# Mutating a nanobody against the DnaA C-terminal domain-containing protein of Tannerella forsythia

The target was the chromosomal replication initiator DnaA C-terminal domain-containing protein from Tannerella forsythia.

Target sequence: MKEWALVNRACRACGVSKEELLSNSRKRDVVVARQMLCYVLRKKGYAWQMCGRVVGRDHATAMHGARVFAEQLSLGETLTVHVWQAFEGANALIASAGDRTCSF

Starting nanobody, numbered sequentially along the chain: QVQLVESGGGLVQPRGSLRLSCAASGFVSGIGIMSWYRQAPGKEREMVSTIFLRTGQINYSDSVKGRFTISRDNAKNTVYLHMNSLKPEDTAVYYCNALKGIDFPWGQGTQVTVSS

Backbone model:
């Protein structure tokens, strides 16, 4: 399934396992991964019901997750920007790799 | 609600340059991010460059870093992609994309062909 390629890509970007992503885990990395996956699935044109099925949630939860991710991304929140850039394959010039030197 | 129109594509020789434009119109308030993507034949659409409109932060994919520059003209609601040192592997349809809330408007795309 095309969705599984996106699931795998999101897991790699966020450093979480597929089992964790599909679980009820409330760890921040896992929650952010799930939210990002809903966001990218929607951006690819998947219906909200499908976004929910992919992450093991209902469509309303998927919409909320995508909205939270989009808001955090637009605000430039560090973890959100980092995982999104890793997912997109973008070259990140942001010093989000845990360095106190420069920020962009 | 938001319309994006790309322009500036064309046929160019290797090492050549092009400038792509993405003009946003309609309800442009609240756009947080503008991006350029591209899709080569038989490949997935991939991100090329992104500008975070609130912070001014800019990101490039590794494949275009140092050769392409994204910029904006807020007065015209337009984002540009300045493409230099073009290679045959840059041949693709280039798409503009915006993030407005959970809306992801796409432009129609503009073809860039780099022939040798």
């Amino acid at each position: 399934m095309k969705e599984w390629a996106l699931v795998n890509r999101a897991c790699r970007a966020c450093g979480v396992s597929k089992e964790e992503l599909l679980s009820n885990s409330r760890k921040r990395d896992v929650v952010v991964a799930r939210q990002m996956l809903c966001y990218v699935l929607r951006k690819k044109g998947y219906a909200w019901q499908m976004c929910g099925r992919v992450v093991g949630r209902d469509h309303a939860t998927a919409m909320h997750g995508a909205r939270v991710f989009a808001e955090q991304l637009s605000l430039g929140e560090t973890l959100t920007v980092h995982v999104w850039q890793a997912f997109e394959g973008a070259n990140a010039l942001i010093a989000s790799a845990g360095d106190r030197t420069c920020s962009f | 609600q938001v319309q994006l129109v790309e322009s500036g594509g064309g046929l160019v020789q290797p090492r050549g340059s092009l400038r792509l434009s993405c003009a946003a119109s309609g309800f442009v308030s609240g756009i947080g991010i503008m991006s350029w993507y591209r899709q080569a034949p038989g490949k997935e659409r991939e991100m090329v460059s992104t500008i975070f409109l609130r912070t001014g932060q800019i990101n490039y994919s590794d494949s275009v870093k140092g050769r392409f520059t994204i910029s904006r003209d807020n007065a015209k609601n337009t984002v540009y992609l300045h493409m230099n040192s073009l290679k045959p592997e840059d041949t693709a349809v280039y798409y503009c994309n915006a993030l407005k809330g959970i809306d992801f408007p796409w432009g129609q795309g503009t073809q860039v062909t780099v022939s040798s």

All structures and binding effects here were computed, not measured, and may be mistaken.

## Phe104Gln

With Phe104Gln in the binder, predicted binding stayed about level. In CDR3, the phenylalanine had rested against target Tyr39, Arg42 and Lys43. Glutamine gave up Arg42 but hydrogen-bonded to Lys43 and the Tyr39 backbone, while binder Tyr37 lost its bond to Lys43. The polar gains apparently offset the losses, and the starting design remained the parent.

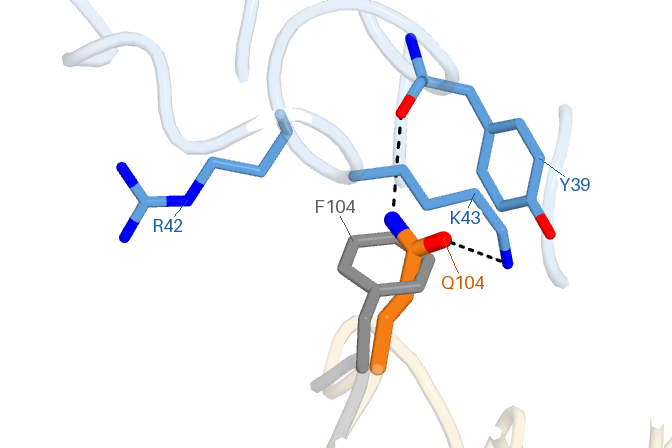
Phe104Gln beside target Tyr39, Arg42 and Lys43, with the old side chain gray, the new one orange and target residues blue. In every panel, a dashed line is a polar contact in that particular model; the discussion ignores those that don't recur across predictions.

## Leu99Ala and Phe104Glu

Leu99Ala with Phe104Glu was worth a look, because it impaired predicted binding. These CDR3 residues had both touched target Tyr39, with Leu99 also reaching Ala70. The variant could not be placed reliably. Removing two hydrophobic side chains may have cost too much packing, but their effects could not be separated.

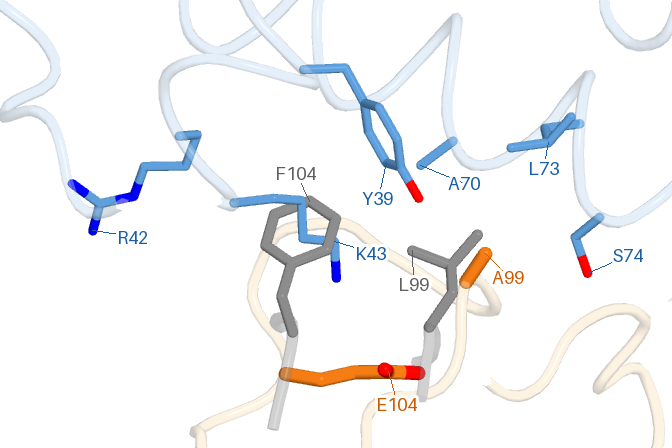
Leu99Ala and Phe104Glu with target Tyr39, Arg42, Lys43, Ala70, Leu73 and Ser74.

## Phe52Pro

The binder with Phe52Pro was predicted to fall far short of the parent. The CDR2 ring had covered a hydrophobic patch of target Leu73, Val81 and Trp84, and no dependable complex emerged without it. Proline probably lacked the reach and may also have distorted the backbone.

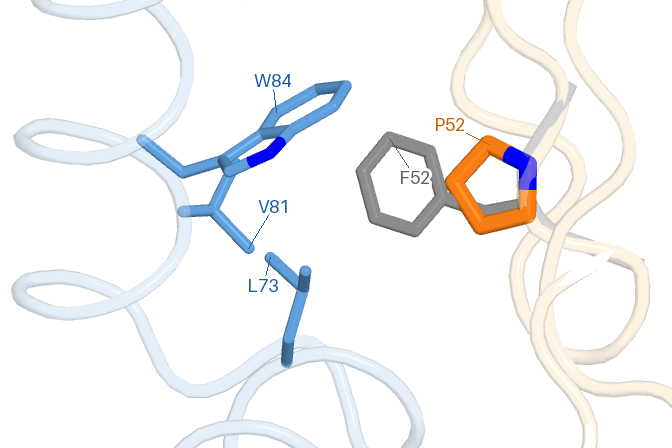
Phe52Pro, overlaid on the earlier design's pose, with target Leu73, Val81 and Trp84.

## Ile102Leu

When Ile102Leu was made, predicted binding went up. This CDR3 position kept its contacts with target Trp48 and Arg67 and added Ala66. Leucine branches farther from the backbone than isoleucine, which may have suited the surface better. Elsewhere, binder Asn59 gained target Ala92, while binder Tyr37 and Trp106 lost packing against Lys43. This variant became the parent.

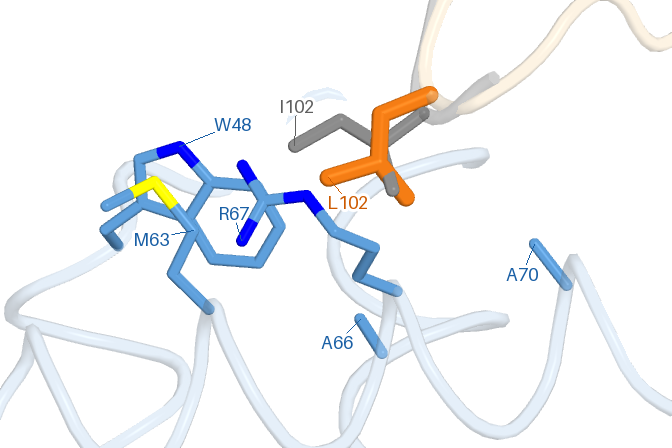
Ile102Leu among target Trp48, Met63, Ala66, Arg67 and Ala70.

## Ile31Met and Asn97Asp

Ile31Met with Asn97Asp deserved attention, as it severely weakened predicted binding. Ile31 in CDR1 had made no consistent target contact, whereas Asn97 in CDR3 had hydrogen-bonded to target Lys43. The variant's placement was uncertain, and this pair alone could not show which mutation was responsible.

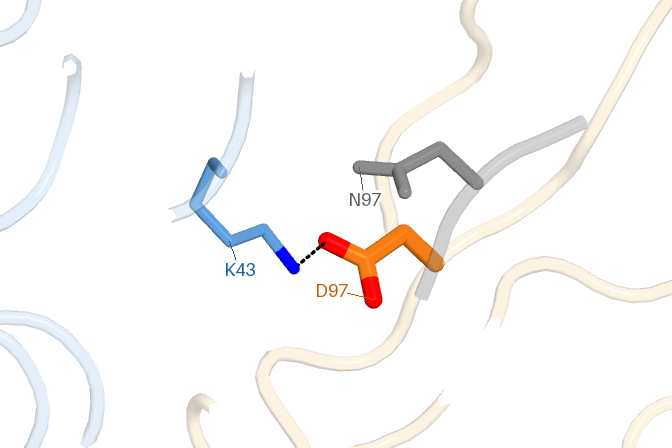
Asn97Asp next to target Lys43.

## Gly56Arg and Gln57Arg

The binder with Gly56Arg and Gln57Arg underperformed the parent in the prediction. In CDR2, position 56 traded faint contacts with target Ala97 and Gly98 for one with Ile94, and Arg57 settled against Val81 and Ala92, which glutamine had only grazed. However, binder Tyr37 lost its hydrogen bond to target Glu88, and binder Asn59 and Lys65 lost contact with Ala92 and Leu93, respectively. Those losses may have outweighed the gain.

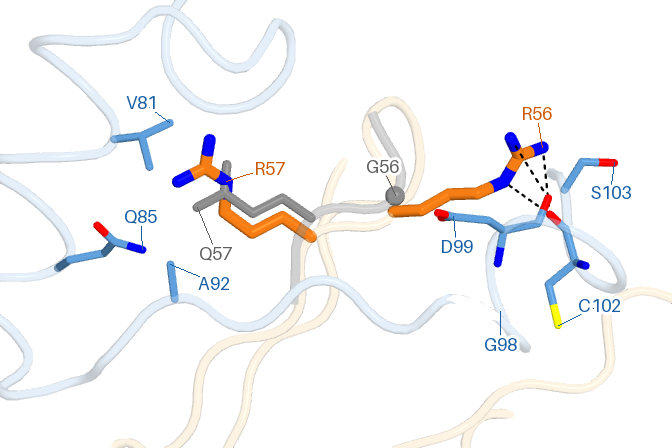
Gly56Arg and Gln57Arg with target Val81, Gln85, Ala92, Gly98, Asp99, Cys102 and Ser103.

## Phe104Asn

With Phe104Asn, predicted binding dropped steeply, and no trustworthy pose was found. Asparagine carries the same amide as the glutamine tolerated earlier, but is a carbon shorter. It may have been unable either to replace the ring's packing against target Tyr39, Arg42 and Lys43 or to reach compensating hydrogen bonds.

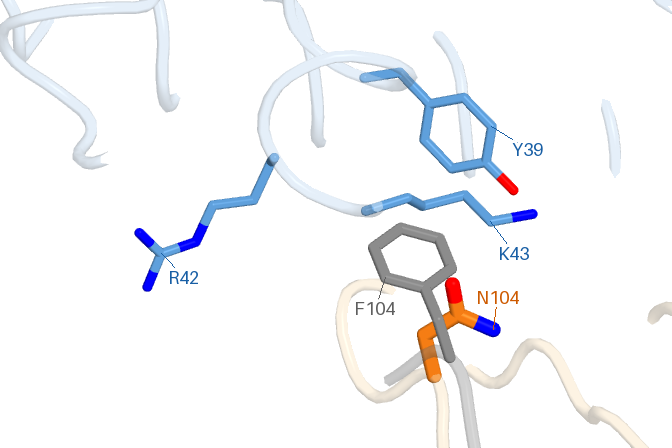
Phe104Asn beside target Tyr39, Arg42 and Lys43.

## Leu99Phe

Leu99Phe merited a look, because it greatly impaired predicted binding. In this parent, CDR3 Leu99 only brushed target Tyr39 and Leu73. A larger hydrophobic group might have tightened that loose fit, yet the model could not settle on a complex. Added nonpolar bulk was apparently unsuited to this spot.

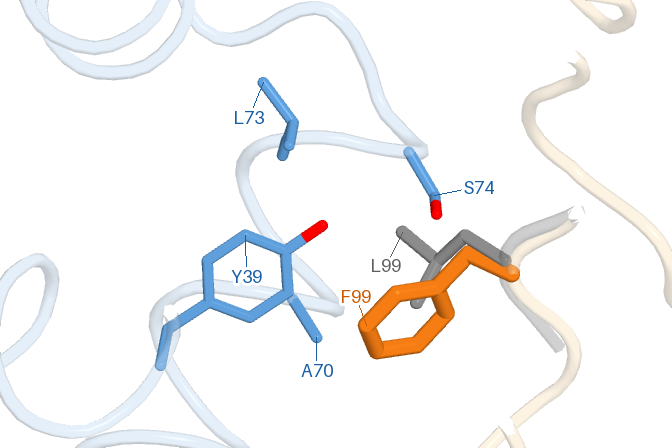
Leu99Phe, overlaid on the earlier design's pose, with target Tyr39, Ala70, Leu73 and Ser74.

## Phe104Tyr

The binder with Phe104Tyr was expected to bind less well than the parent. The ring still lay against target Tyr39, Arg42 and Lys43, and binder Ile33 even gained Ser74. The contacts did not explain the decline, although the added hydroxyl found no hydrogen-bonding partner on the target.

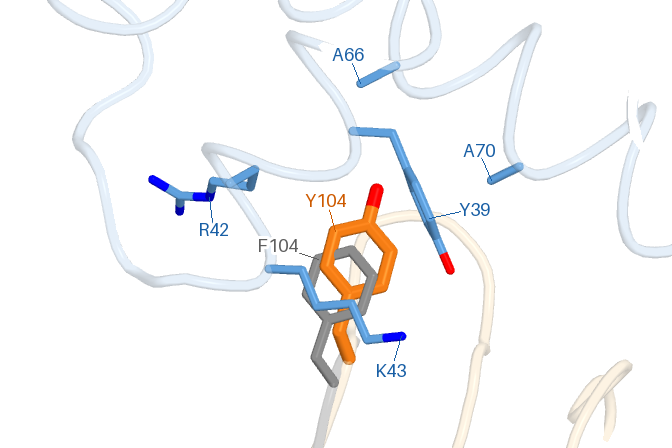
Phe104Tyr with target Tyr39, Arg42, Lys43, Ala66 and Ala70.

## Phe104Ile

On making Phe104Ile, predicted binding fell sharply, leaving no reliable pose. Hydrophobicity alone was evidently insufficient here. The short, β-branched isoleucine probably could not extend along target Tyr39 and Lys43 as phenylalanine and glutamine had.

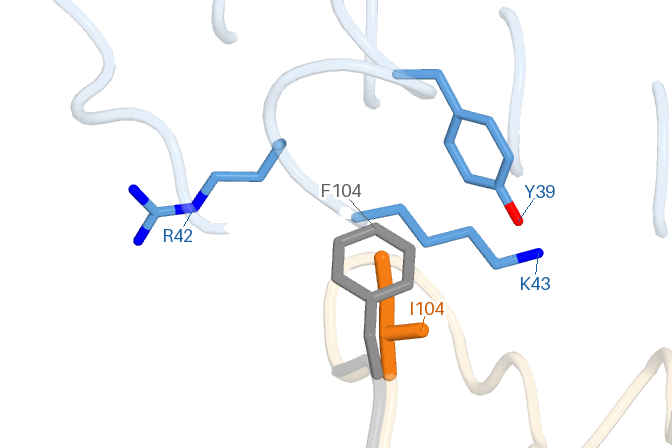
Phe104Ile against target Tyr39, Arg42 and Lys43.

## Asn97Asp

Asn97Asp alone was informative, because it hardly moved predicted binding. The hydrogen bond to target Lys43 became a salt bridge, and binder Leu99 gained packing against Leu73 and Ser74. Against that, binder Tyr37 lost its bond to Glu88 and binder Lys65 lost Leu93. The parent was retained. The earlier double mutant's large drop therefore seemed to stem from Ile31Met or from the combination.

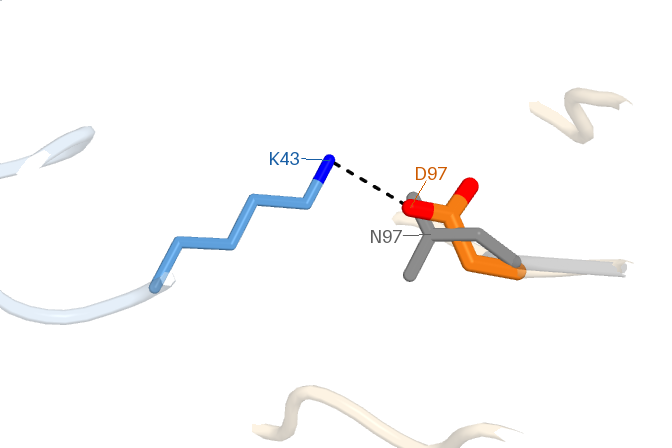
Asn97Asp and target Lys43, with the old binder superposed on the new pose.

## Gly56Ile

The binder with Gly56Ile roughly matched the parent in predicted binding and was not kept. Glycine had skimmed target Ala97 and Gly98, whereas isoleucine found no lasting partner. Binder Lys65 also let go of target Asn91 and Leu93, suggesting that these peripheral contacts mattered little.

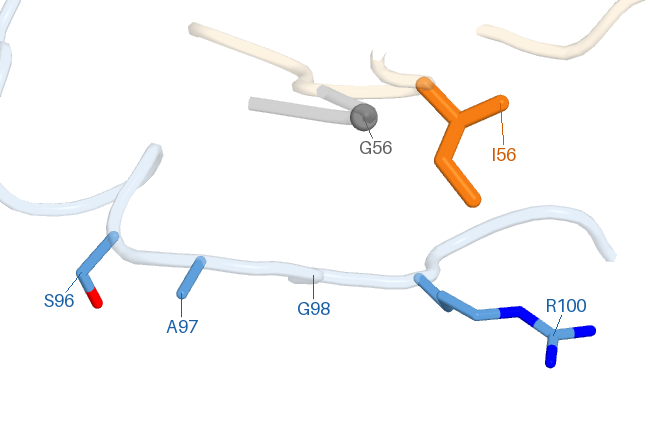
Gly56Ile near target Ser96, Ala97, Gly98 and Arg100.

## Gly56Gln and Gly101Trp

With Gly56Gln and Gly101Trp together, predicted binding went far down. Both glycines had been marginal contacts, Gly101 in CDR3 just reaching target Ala70, and the variant had no convincing placement. Since position 56 had accepted isoleucine, I suspected that tryptophan crowded the target helix or strained the loop, but neither mutation was tested alone.

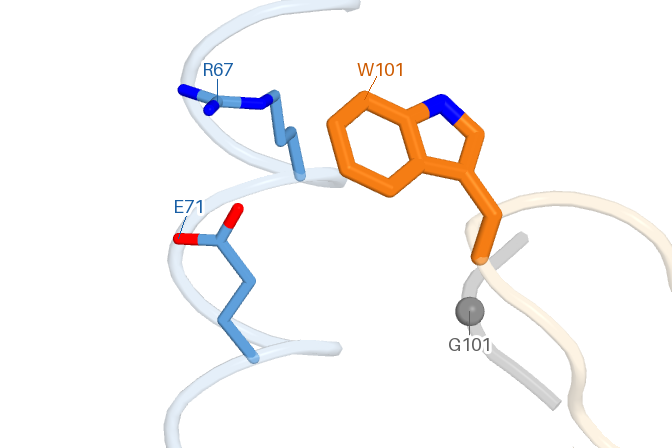
Gly101Trp with target Arg67 and Glu71.

## Ser35Trp

Ser35Trp repaid a look, because it reduced predicted binding. The CDR1 serine had scarcely reached target Trp84, and tryptophan made firm contact with it. But the pose shifted: binder Thr50 and Phe52 both lost Trp84, and binder Tyr37 lost its bond to Lys43, although Ile33 gained target Ser74. The large ring seemed to win its contact at its neighbours' expense.

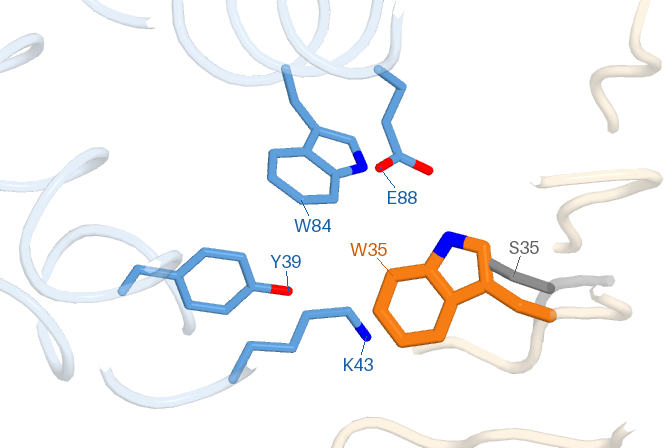
Ser35Trp among target Tyr39, Lys43, Trp84 and Glu88.

## Leu53Gly

The binder with Leu53Gly trailed the parent in predicted binding. Neither residue at this CDR2 position consistently touched the target, and the only contact lost was between binder Lys65 and target Asn91. That offered little explanation, though glycine may have loosened the loop carrying Phe52.

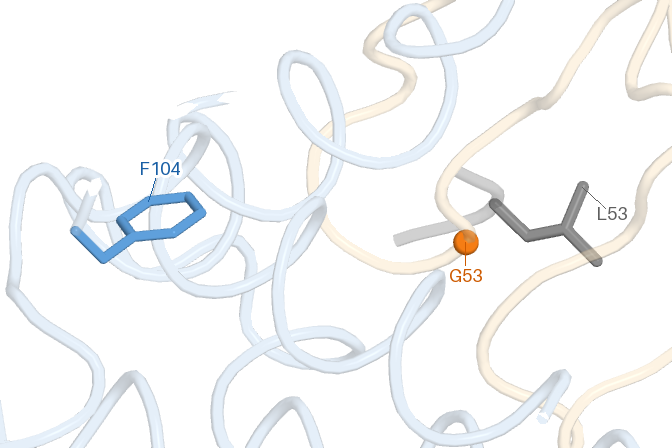
Leu53Gly with the target's Phe104.

## Leu99His

When Leu99His was made, predicted binding rose greatly. Where leucine had only grazed target Tyr39 and Leu73, histidine hydrogen-bonded to Tyr39 and Lys43 and nestled against both of them and Trp84. The pose shifted, costing binder Thr50 its Trp84 contact and binder Asn59 its Gln85 hydrogen bond and Ala92 contact.

The contrast with phenylalanine suggested that this site rewarded a compact ring able to form hydrogen bonds, since imidazole can satisfy polar groups while still packing against aromatics. This variant became the parent, carrying Leu102 with it.

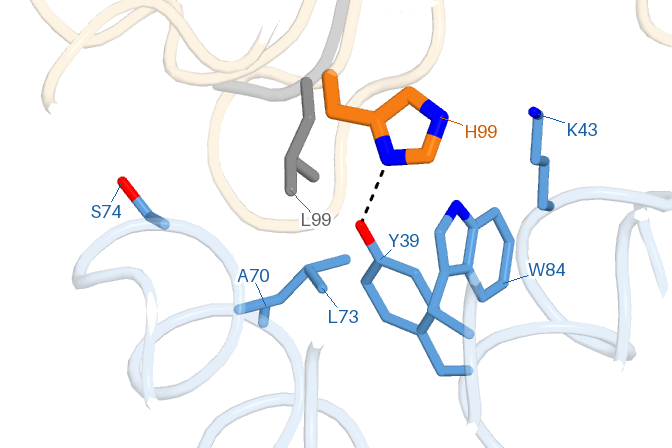
Leu99His with target Tyr39, Lys43, Ala70, Leu73, Ser74 and Trp84.

## Thr55Leu

Thr55Leu was worth examining, because it lowered predicted binding. The CDR2 threonine had lightly touched target Leu75 and the loop residue Gly76. Leucine pressed against Gly76, the pose moved, and binder Thr50 gained a hydrogen bond and packing with target Glu88. These added contacts did not account for the loss; the shifted arrangement may simply have fitted less well.

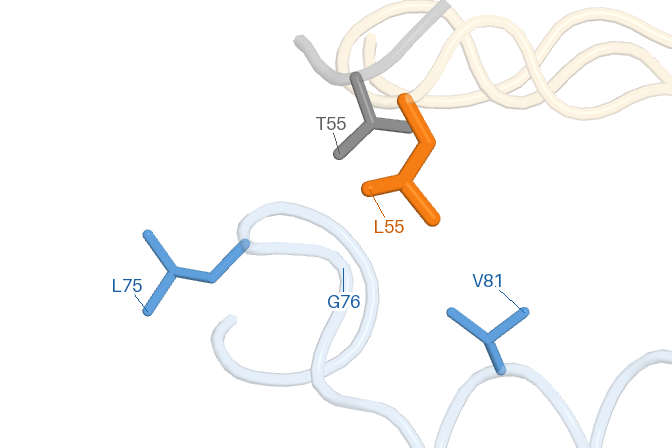
Thr55Leu near target Leu75, Gly76 and Val81.

## Phe52Tyr and Ile58Leu

The binder with Phe52Tyr and Ile58Leu was predicted to outbind the parent. In CDR2, Tyr52 preserved the ring's contacts with target Leu73 and Val81 and added packing and a hydrogen bond with Gln85, the partner whose bond to binder Asn59 had been lost. Position 58 made no persistent target contact before or after. The tyrosine offered the more visible explanation, but it was never isolated, and both mutations passed into the new parent.

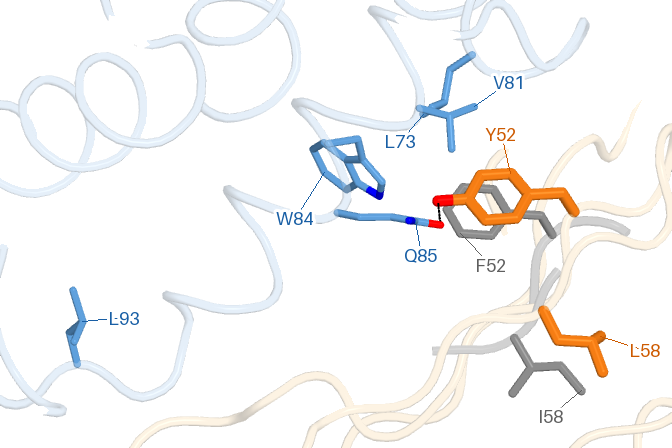
Phe52Tyr and Ile58Leu with target Leu73, Val81, Trp84, Gln85 and Leu93.

## Leu53Met

With Leu53Met, predicted binding stayed essentially put, and the parent was kept. Methionine, like leucine, made no regular contact with the target. Together with the glycine result, this suggested that a sizeable side chain here served the binder's own CDR2 structure.

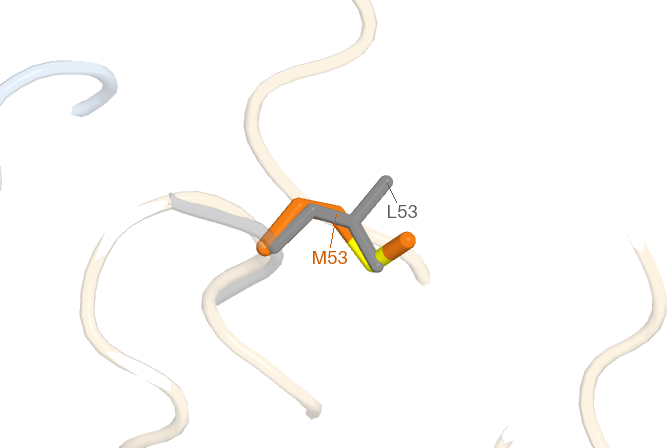
Leu53Met, with no target residue close enough to be drawn.

## The final design

The best design combined Phe52Tyr, Ile58Leu, Leu99His and Ile102Leu. It was predicted to bind far better than the starting nanobody, with a confidently modelled interface.

Final sequence: QVQLVESGGGLVQPRGSLRLSCAASGFVSGIGIMSWYRQAPGKEREMVSTIYLRTGQLNYSDSVKGRFTISRDNAKNTVYLHMNSLKPEDTAVYYCNAHKGLDFPWGQGTQVTVSS

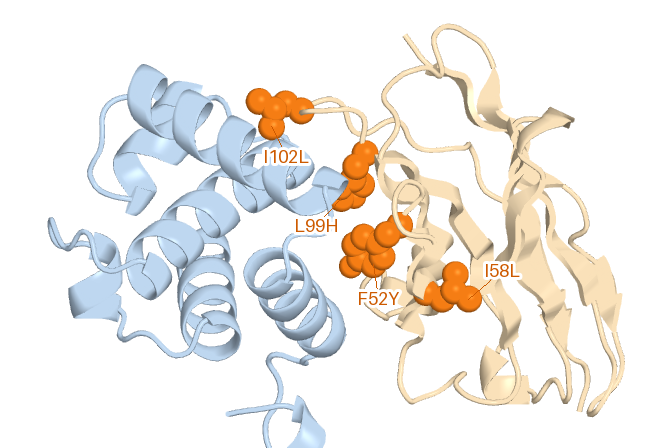
The final complex, with the target pale blue, the binder pale orange and side chains that differ from the start as orange spheres.

## What this target wants from a binder

The predictions favored a CDR3 built around target Tyr39 and Lys43. Histidine at binder position 99 engaged both through hydrogen bonds and packing, and also reached Trp84. Position 97 supplied another polar partner for Lys43, with asparagine and aspartate about equal. Position 104 preferred phenylalanine, although glutamine matched it in the starting design, and position 102 preferred leucine to isoleucine against target Trp48, Ala66 and Arg67.

In CDR2, the predictions favored an aromatic ring at 52 over target Leu73 and Val81, with tyrosine, introduced alongside Leu58, also bonding to Gln85. Binder Tyr37 bridged target Lys43 and Glu88, while binder Ile33, Met47, Arg54 and Asn59 rested against Leu73, Glu88, Leu75 and Gln85, respectively. Of these supporting residues, none was varied.

The models disfavored proline at 52, glycine at 53, phenylalanine at 99, and asparagine, isoleucine or tyrosine at 104. Extra bulk at 35 or 55 shifted the pose and lowered predicted binding, and the pairs containing Met31, Ala99, Arg57 or Trp101 also fared poorly. Overall, the predictions favored modest changes in shape and well-placed hydrogen bonds over filling apparent gaps with larger side chains.